The site on this target, a DUF3562 domain-containing protein from Micrococcaceae, poses a problem of mixed chemistry. A loop rich in aspartate runs into a helix bearing charges of both signs, and nonpolar side chains lie among them. A binder must cover the nonpolar surface without stripping water from charged groups that find no new partner.

Target sequence: MMVDSPPRQAEALGMTNEPEVRALMAVVDRLAERFPEEPRSVIENVVAEEHRVLDDGPIRDYVPVLVERAARLRLTQH

Starting antibody Fv: VH: QVQLVQSGAEVKKPGASVKVSCKAFGYTFDDYDLHWVRQAPGQGLEWVGWIIPFKGLTRYAQKFQGRVTMTRDTSISTAYMELSRLRSDDTAVYYCARGDFFLSLYLDSWGQGTMVTVSS VL: DIQMTQSPSSVSASVGDRVTIACQASQYINSYLNWYQQRPGKAPQLLIYKASSLKSGVPSRFSGSGSGTDFTLTINSLQPEDFATYYCQQYKSYPLTFGGGTKLEIK

Predicted starting complex, target first:
């Protein structure tokens, strides 16, 4: 019953940029491995929130690393 | 307060390498990025590249690609820039500067600078 | 590479004057521009980010304006500590580039 194009994580993150979306999905996967007791939906929401508050600047290659850093910090404190 | 303390001045011959260190104080090292910027005597500022200590991700200006390596040791809150195959036009003060990608790629705290002199 | 051209290269002014420094980009950079002050023998210090936003602690006599390709730093009522070199810096694209600087000297 699910629509596969686009991925549900991409819609939850509010993005249409496929390379950046793919990198953020990989961030969620890595965080889920690091925090196995956290529901995936919690990790997805934290990643989406940290991505949403970043400056909407033109240089974006660092975005997934910054989001992972911020999300990991929040999940460690959770 | 935030402070970046750099290694001392270096005198090198052409063809050698130099490694400059930048030790961070007063903030969580992994939470910010570091840039390297140089200034030749009497000249303006030139961006060399950045490192994100969290994952060691780097980006270099194309003119330095292949000659520069930026690294860090998170256990001692220290970043390094190594420049190889030195030539006389590499003579400059090399600054490390803290960036915050969340706030528009500006450099809000700078080290005191490290003079690197390349002469025969 | 996006080239940043500052003018004038130097300016002489008196305490109390209003000084305007121009910065022009070789390509459209929206408002992705920062301003730095460098006093002699010191590292640069951030004054303004994103063209017009004043860094915390910077005196309100400094202001930035412009977008696209033409930008201005204005210093109202110049003070003795303002005699320095000023640099603009774009962050629209790699490599990050600085203007050539404007040296502000006391008359």
């Amino acid at each position: 019953m699910m629509v596969d194009s686009p991925p549900r994580q991409a819609e939850a993150l509010g993005m249409t940029n496929e390379p950046e979306v793919r990198a953020l999905m990989a961030v969620v996967d890595r965080l889920a491995e690091r925090f196995p007791e956290e529901p995936r939906s919690v990790i997805e929401n934290v990643v989406a929130e940290e991505h949403r508050v970043l400056d909407d600047g033109p240089i974006r290659d660092y975005v997934p690393v910054l989001v992972e850093r911020a999300a990991r910090l929040r999940l460690t404190q959770h | 307060q935030v402070q970046l303390v750099q290694s001392g001045a270096e005198v090198k011959k052409p063809g050698a390498s130099v490694k400059v260190s930048c030790k961070a104080f007063g903030y969580t090292f992994d939470d910010y990025d570091l840039h390297w910027v140089r200034q030749a005597p009497g000249q303006g500022l030139e961006w060399v590249g950045w490192i994100i200590p969290f994952k060691g991700l780097t980006r270099y200006a194309q003119k330095f690609q292949g000659r520069v390596t930026m690294t860090r040791d998170t256990s001692i809150s220290t970043a390094y820039m190594e420049l190889s195959r030195l030539r006389s036009d590499d003579t400059a003060v090399y600054y490390c500067a803290r960036g915050d990608f969340f706030l528009s790629l500006y450099l809000d705290s700078w080290g005191q600078g490290t003079m690197v002199t390349v002469s025969s | 590479d996006i080239q940043m051209t500052q003018s004038p290269s130097s300016v002489s002014a008196s305490v109390g004057d209003r000084v305007t420094i121009a910065c022009q980009a070789s390509q459209y950079i929206n408002s992705y521009l920062n301003w730095y002050q460098q006093r002699p023998g010191k590292a640069p210090q951030l004054l303004i980010y994103k063209a017009s936003s004043l860094k915390s602690g910077v005196p309100s006599r400094f202001s930035g304006s412009g977008s696209g390709t033409d930008f201005t730093l204005t210093i109202n009522s110049l003070q003795p500590e303002d005699f320095a070199t000023y640099y603009c810096q774009q962050y629209k694209s790699y490599p990050l580039t600085f203007g050539g600087g404007t040296k502000l000297e006391i008359k």

All structures and outcomes here are computational predictions, untested by experiment. H: and L: mark the binder's heavy and light chains, and target residues carry no prefix. Numbering is sequential along each chain. Each variant is built on the running best, initially the starting Fv, and compared with it.

## Variant 1

H:L105F + L:Y94W has a positive predicted effect and becomes the running best. In CDR-H3, H:F105 keeps the leucine's contact with I59 but leaves Y62. In CDR-L3, L:W94 picks up Y62 while preserving the I59 contact and hydrogen bond to D61. Elsewhere, Y62 gains packing from H:L57 and a hydrogen bond from the H:T58 backbone, and L:Y32 bonds to the D56 backbone. The larger rings may fit this loop better, though neither is tested alone.

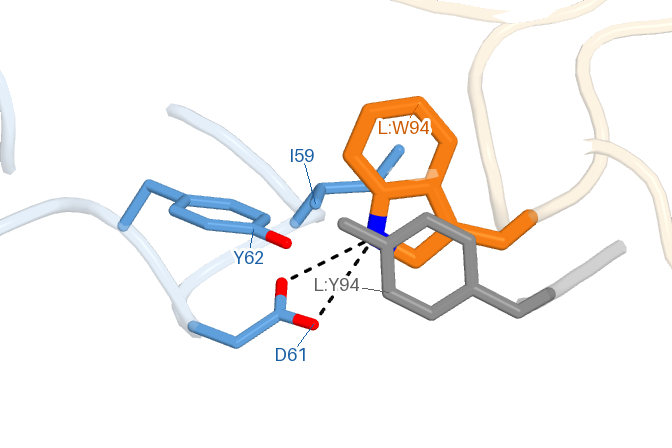
L:Y94W beside I59, D61 and Y62, with the old side chain gray, the new one orange and target residues blue. Dashes in these pictures mark polar contacts in a single prediction; only those that persist from model to model count as bonds in the text.

## Variant 2

For H:D30E + H:K55T + H:F105W, the predicted effect is negative. In CDR-H2, H:K55 lies against V65 and forms a salt bridge with E68, despite the like charge of nearby R30. The short, neutral threonine only grazes V65, and H:F54 also loses E68. Since H:E30 still skims R69 and H:W105 still meets I59, the losses around E68 are the likelier cause.

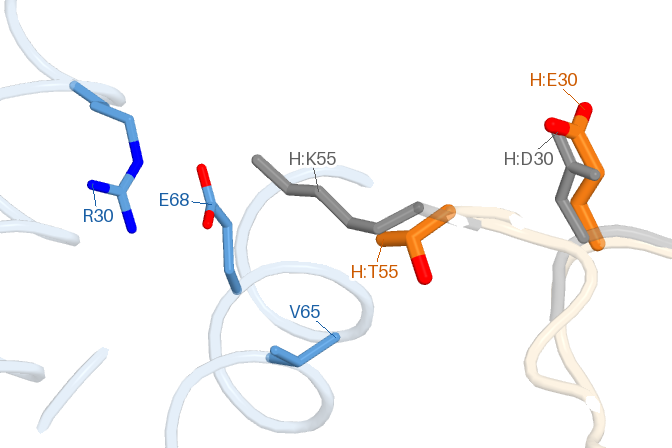
H:K55T and H:D30E, shown with R30, V65 and E68.

## Variant 3

The predicted effect of H:D31Y + H:L57W + H:R59F is strongly negative. Beforehand, H:D31 bonds through its backbone to R69, H:L57 covers Y62 and V65, and H:R59 pairs with D61. The variant cannot be placed reliably on the target, so its contacts are unknown. Phenylalanine cannot replace the arginine's charge, and the added rings may crowd Y62.

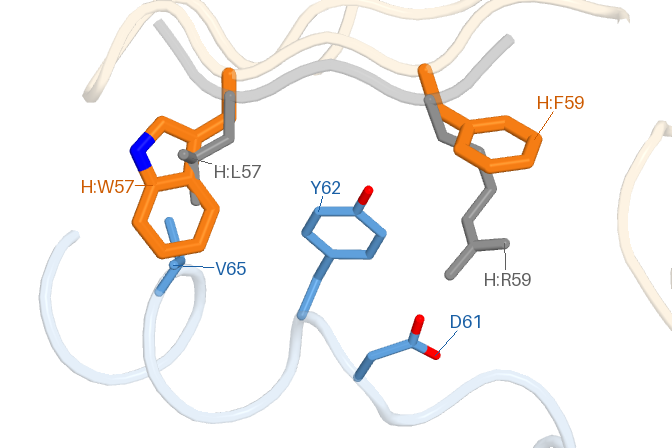
H:L57W and H:R59F, shown with D61, Y62 and V65.

## Variant 4

H:L57I + L:Y32N + L:W94Y gives a negative predicted effect. H:I57 retains V65 but loses Y62. In CDR-L1, the shorter L:N32 stays against P58 without bonding to the D56 backbone, while L:Y94 touches I59 and Y62 but lacks the D61 hydrogen bond. Every position gives something up, so none can be singled out.

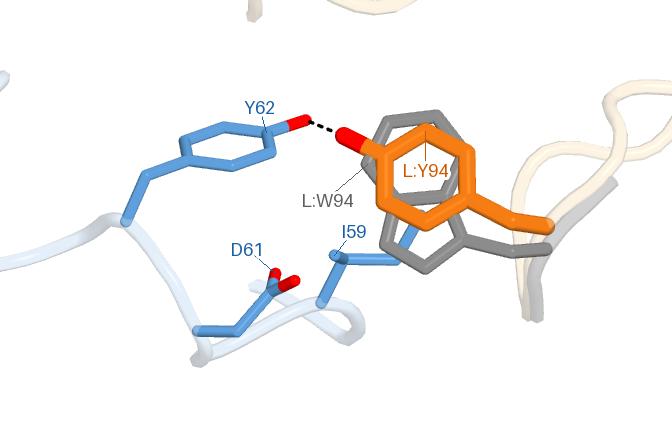
L:W94Y beside I59, D61 and Y62.

## Variant 5

With H:D33E + L:S93N, the predicted effect is neutral, and the running best stands. Glutamate preserves the salt bridge from CDR-H1 to R69, suggesting that either length of acid fits. L:N93, like the serine, only brushes I59.

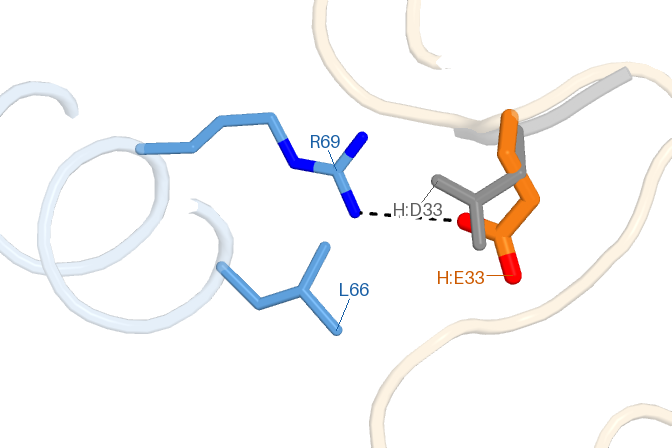
H:D33E near L66 and R69.

## Variant 6

H:D30S + H:F102R + H:L103W is neutral in predicted effect and is not kept. H:S30 remains at the edge of R69. In CDR-H3, H:R102 keeps V53 and trades L54 for a salt bridge with E50, while H:W103 extends from L54 onto G57, P58 and L66. H:F101 also gains R69 and L73. The contacts do not explain why this broader interface brings no benefit.

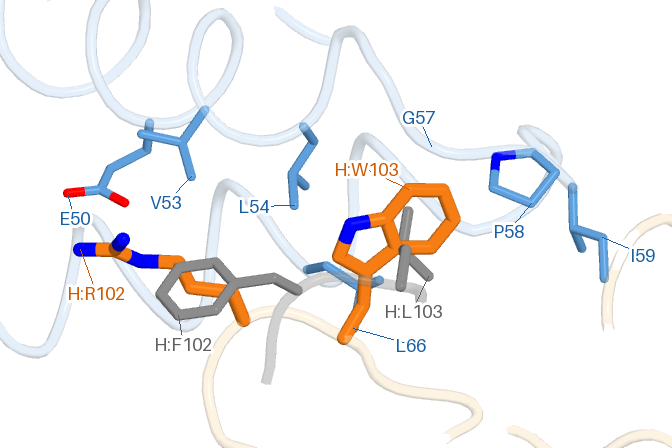
H:L103W and H:F102R, shown with E50, V53, L54, G57, P58 and L66.

## Variant 7

H:K55Y + H:L57F + L:W94H has a strongly negative predicted effect. No dependable binding arrangement emerges. Tyrosine removes the charge that pairs with E68, phenylalanine adds bulk at Y62 and V65, and histidine offers I59 and Y62 less surface than tryptophan. Disturbing these neighboring patches together may be more than the interface can absorb.

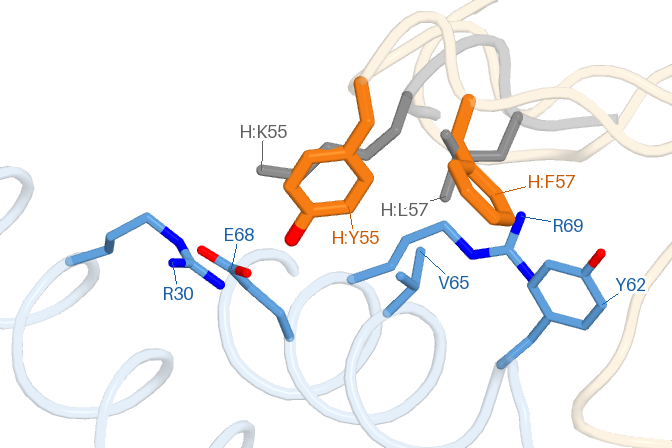
H:K55Y and H:L57F, shown with R30, Y62, V65, E68 and R69.

## Variant 8

For H:K55F + H:F105R, the predicted effect is strongly negative. The binder's position becomes uncertain, leaving only the old contacts to reason from. A nonpolar ring replaces the lysine facing acidic E68, and a charge replaces the ring resting on nonpolar I59. Both are plausible chemical mismatches.

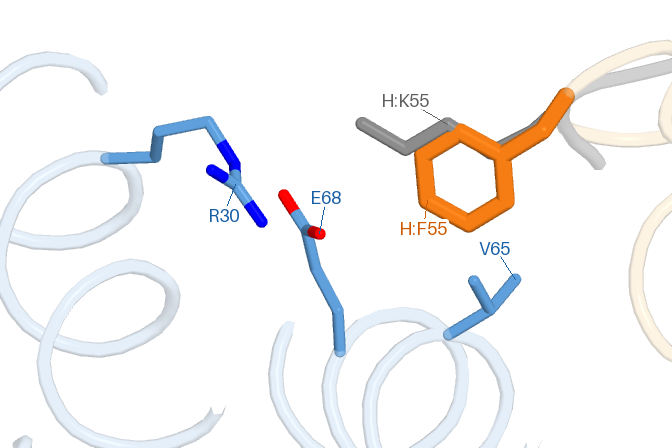
H:K55F with R30, V65 and E68, the variant overlaid on the earlier design's pose.

## Variant 9

The predicted effect of H:L57F + H:R59N + L:Y32I is negative. Packing survives, with H:F57 on Y62 and V65, H:N59 on Y62 and L:I32 on P58. However, asparagine cannot form the salt bridge to D61, and isoleucine has no hydroxyl for the D56 backbone. These polar losses probably contribute.

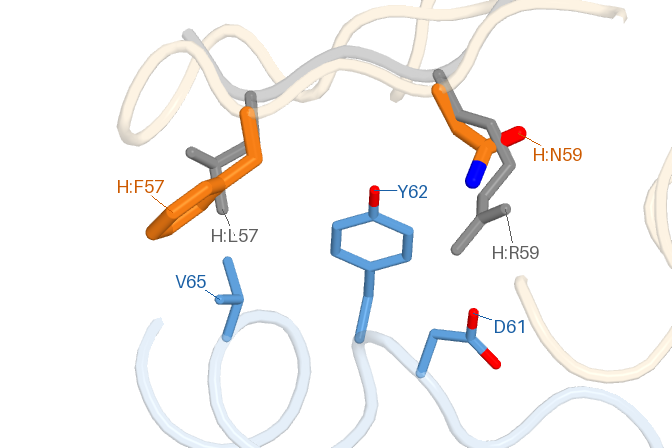
H:L57F and H:R59N beside D61, Y62 and V65.

## Variant 10

H:F101P + L:S93N has a neutral predicted effect and is set aside. Proline gives up the phenylalanine's contact with A70, and L:N93 stays marginal to I59. H:F102 and H:S104 gain hydrogen bonds to D55, whereas L:Y32 loses its bond to D56 and L:Y91 leaves P58. The gains and losses may cancel.

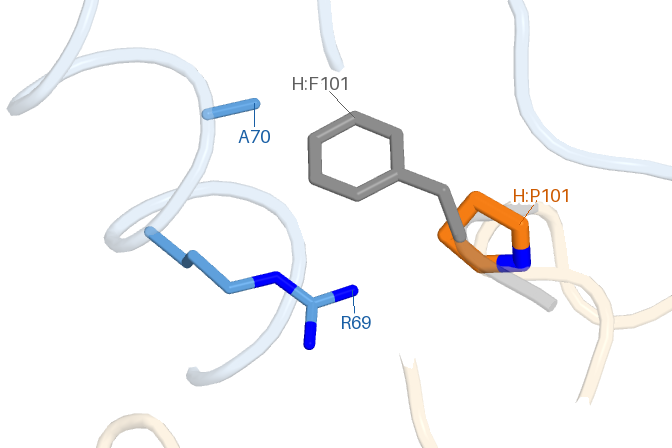
H:F101P near R69 and A70.

## Variant 11

With H:T58W + H:R59Q + L:K92F, the predicted effect is negative. H:W58 keeps the backbone bond to Y62 and reaches P6, and L:F92 settles onto P58 as L:Y91 leaves it. Neutral H:Q59, however, loses the D61 salt bridge and most contact with Y62. The new packing apparently does not make up for the arginine.

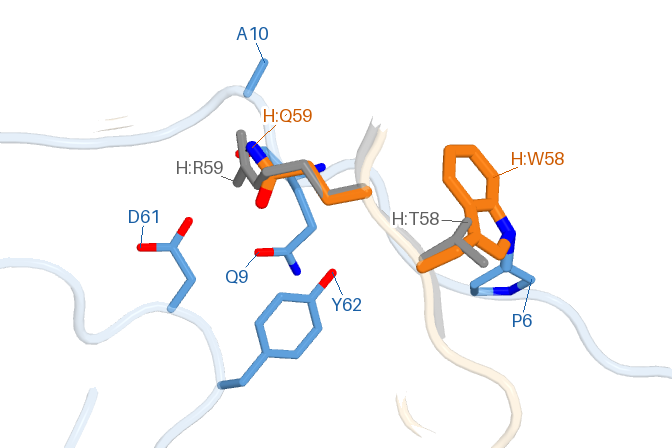
H:R59Q and H:T58W with P6, D61 and Y62, the old binder overlaid on the new pose.

## Variant 12

H:W50F + H:F54R produces a strongly negative predicted effect. In the running best, H:W50 rests on Y62 and H:F54 lies across E68, R69 and R72. The new contacts cannot be assigned with confidence. A smaller ring may cover Y62 poorly, and the incoming arginine may be repelled by R69 and R72.

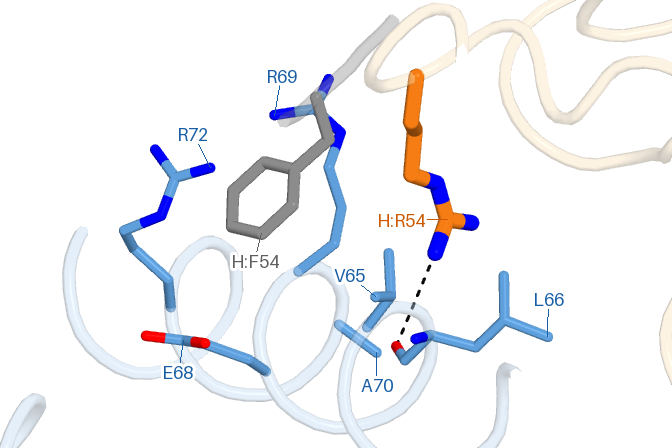
H:F54R, shown with V65, E68, R69 and R72.

## Variant 13

For H:D31Y + H:K55Y + H:L103V, the predicted effect is negative. H:Y31 preserves the backbone bond to R69 and the contact with L73. H:Y55 spreads over V65, E68 and R69 but forms no salt bridge, and the smaller H:V103 has little hold on L54. H:F54 also loses E68, and H:T58 its bond to Y62. A ring seems a poor replacement for the lysine, although the valine may share the cost.

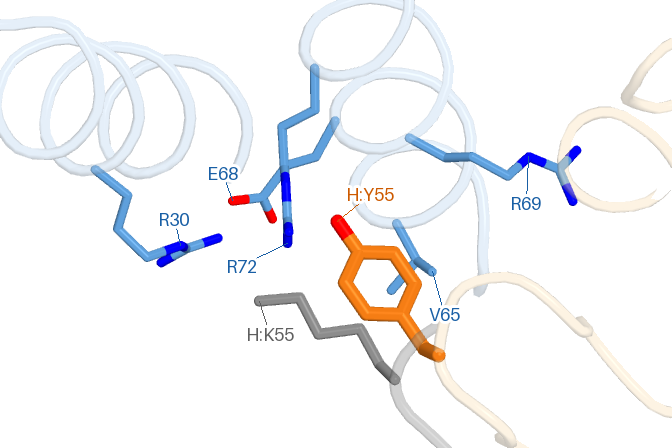
H:K55Y among R30, V65, E68, R69 and R72.

## Variant 14

H:D31V + H:D33T + L:K50N has a negative predicted effect. R69 loses its backbone hydrogen bond from H:D31 and its salt bridge with H:D33. In CDR-L2, L:K50 pairs with D56, whereas asparagine makes no lasting contact. Depriving these target charges of partners is the likely penalty.

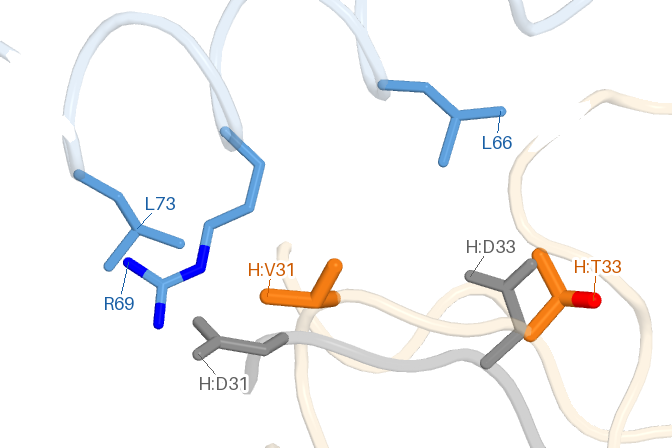
H:D31V and H:D33T near L66, R69 and L73.

## Variant 15

The predicted effect of H:K55D + H:F101Y + L:W94Y is negative. H:D55 still touches V65, but an acid now replaces the partner of E68 and may repel it. H:Y101 loses A70, and L:Y94 keeps I59 and the D61 hydrogen bond but leaves Y62. The bonds from H:T58 to Y62 and L:Y32 to D56 also lapse, although H:D30 gains R69 and L:K92 gains P58.

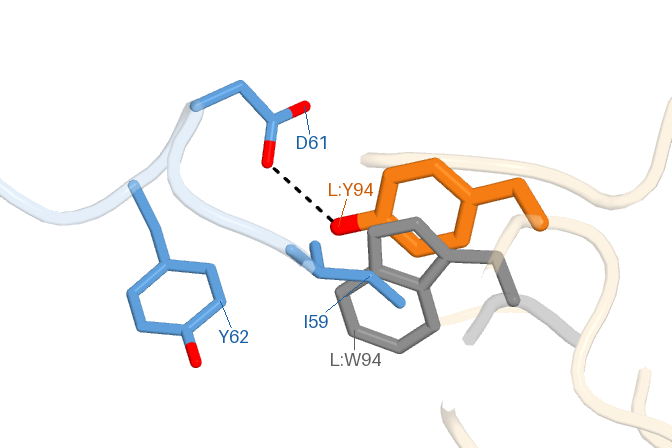
L:W94Y, shown with I59, D61 and Y62.

## Variant 16

H:G99N + H:F102G + L:Y91F gives a positive predicted effect and becomes the running best. H:N99, like the glycine, has no stable target contact, and L:F91 stays on P58. H:G102 gives up packing on V53 and L54, and L:Y32 loses its D56 bond, but the backbones of H:L103 and H:S104 now hydrogen-bond to D55. Glycine's flexibility may let CDR-H3 settle around this aspartate, though its role is not isolated.

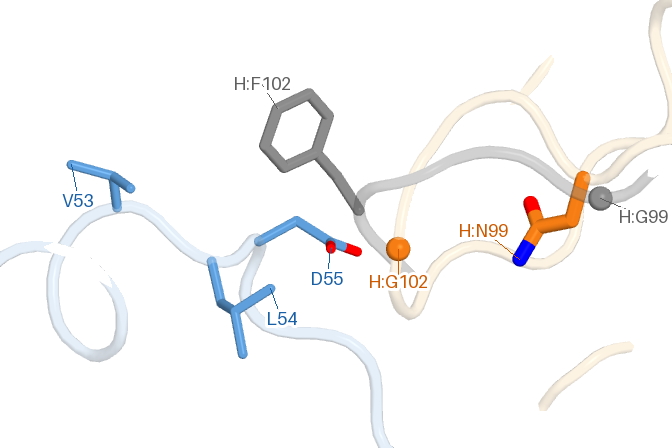
H:F102G and H:G99N, shown with V53, L54 and D55.

## Variant 17

With H:D33E + H:L57I + L:K92F, the predicted effect is positive, and the substitutions are carried forward. Each keeps its predecessor's partners: H:E33 pairs with R69, H:I57 covers Y62 and V65, and L:F92 meets P58, whose ring suits an aromatic neighbor. H:R59 gains a hydrogen bond to Y62, while H:L103 leaves G57. Each substitution also appears in an earlier neutral or negative variant, so the benefit probably depends on context.

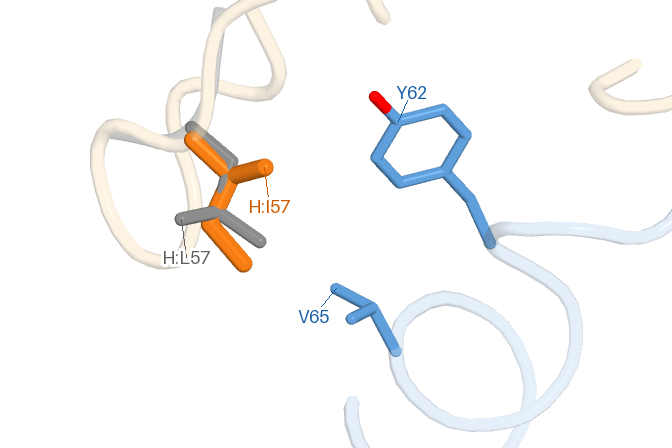
H:L57I beside Y62 and V65.

## What the target wants

Variant 17 is the best design overall, carrying H:D33E + H:L57I + H:G99N + H:F102G + H:L105F + L:Y91F + L:K92F + L:Y94W. Relative to the start, the predicted effect is strongly positive, with moderate confidence in the modelled interface.

Final sequence: VH: QVQLVQSGAEVKKPGASVKVSCKAFGYTFDDYELHWVRQAPGQGLEWVGWIIPFKGITRYAQKFQGRVTMTRDTSISTAYMELSRLRSDDTAVYYCARNDFGLSFYLDSWGQGTMVTVSS VL: DIQMTQSPSSVSASVGDRVTIACQASQYINSYLNWYQQRPGKAPQLLIYKASSLKSGVPSRFSGSGSGTDFTLTINSLQPEDFATYYCQQFFSWPLTFGGGTKLEIK

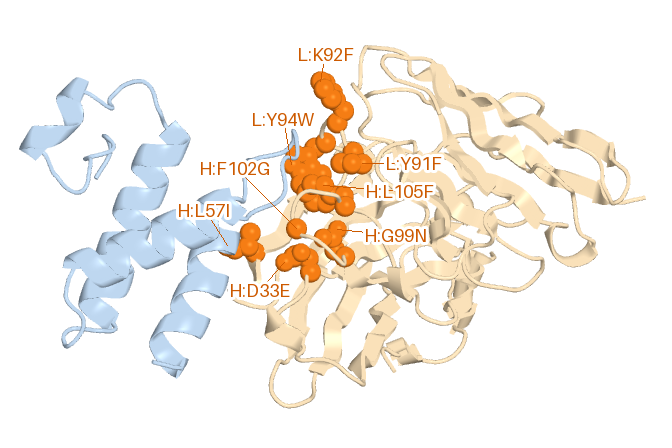
The final complex, with the target pale blue, the binder pale orange and side chains that differ from the start as orange spheres.

The predictions favor nonpolar and aromatic cover from P58 to V65. L:Y32, L:F91 and L:F92 surround P58, H:F105 and L:W94 meet I59, and H:W50, H:I52, H:I57 and L:W94 gather around Y62. The isoleucines also cover V65, and H:F54 continues along the helix to R72. Around this surface, the favored side chains match the target's charges: lysine at H:55 for E68, arginine at H:59 for D61, and an acid at H:33 for R69. D55 takes hydrogen bonds from H:L103 and H:S104, possibly helped by glycine at H:102.

The predictions disfavor exchanging these salt bridges for bulk. Every variant replacing H:K55 or H:R59 fares worse, although each carries other substitutions too. With the same caveat, they argue against arginine at H:54 or H:105 and smaller rings at H:50 or L:94. Simply adding contacts at the tip of CDR-H3 does not ensure a predicted gain.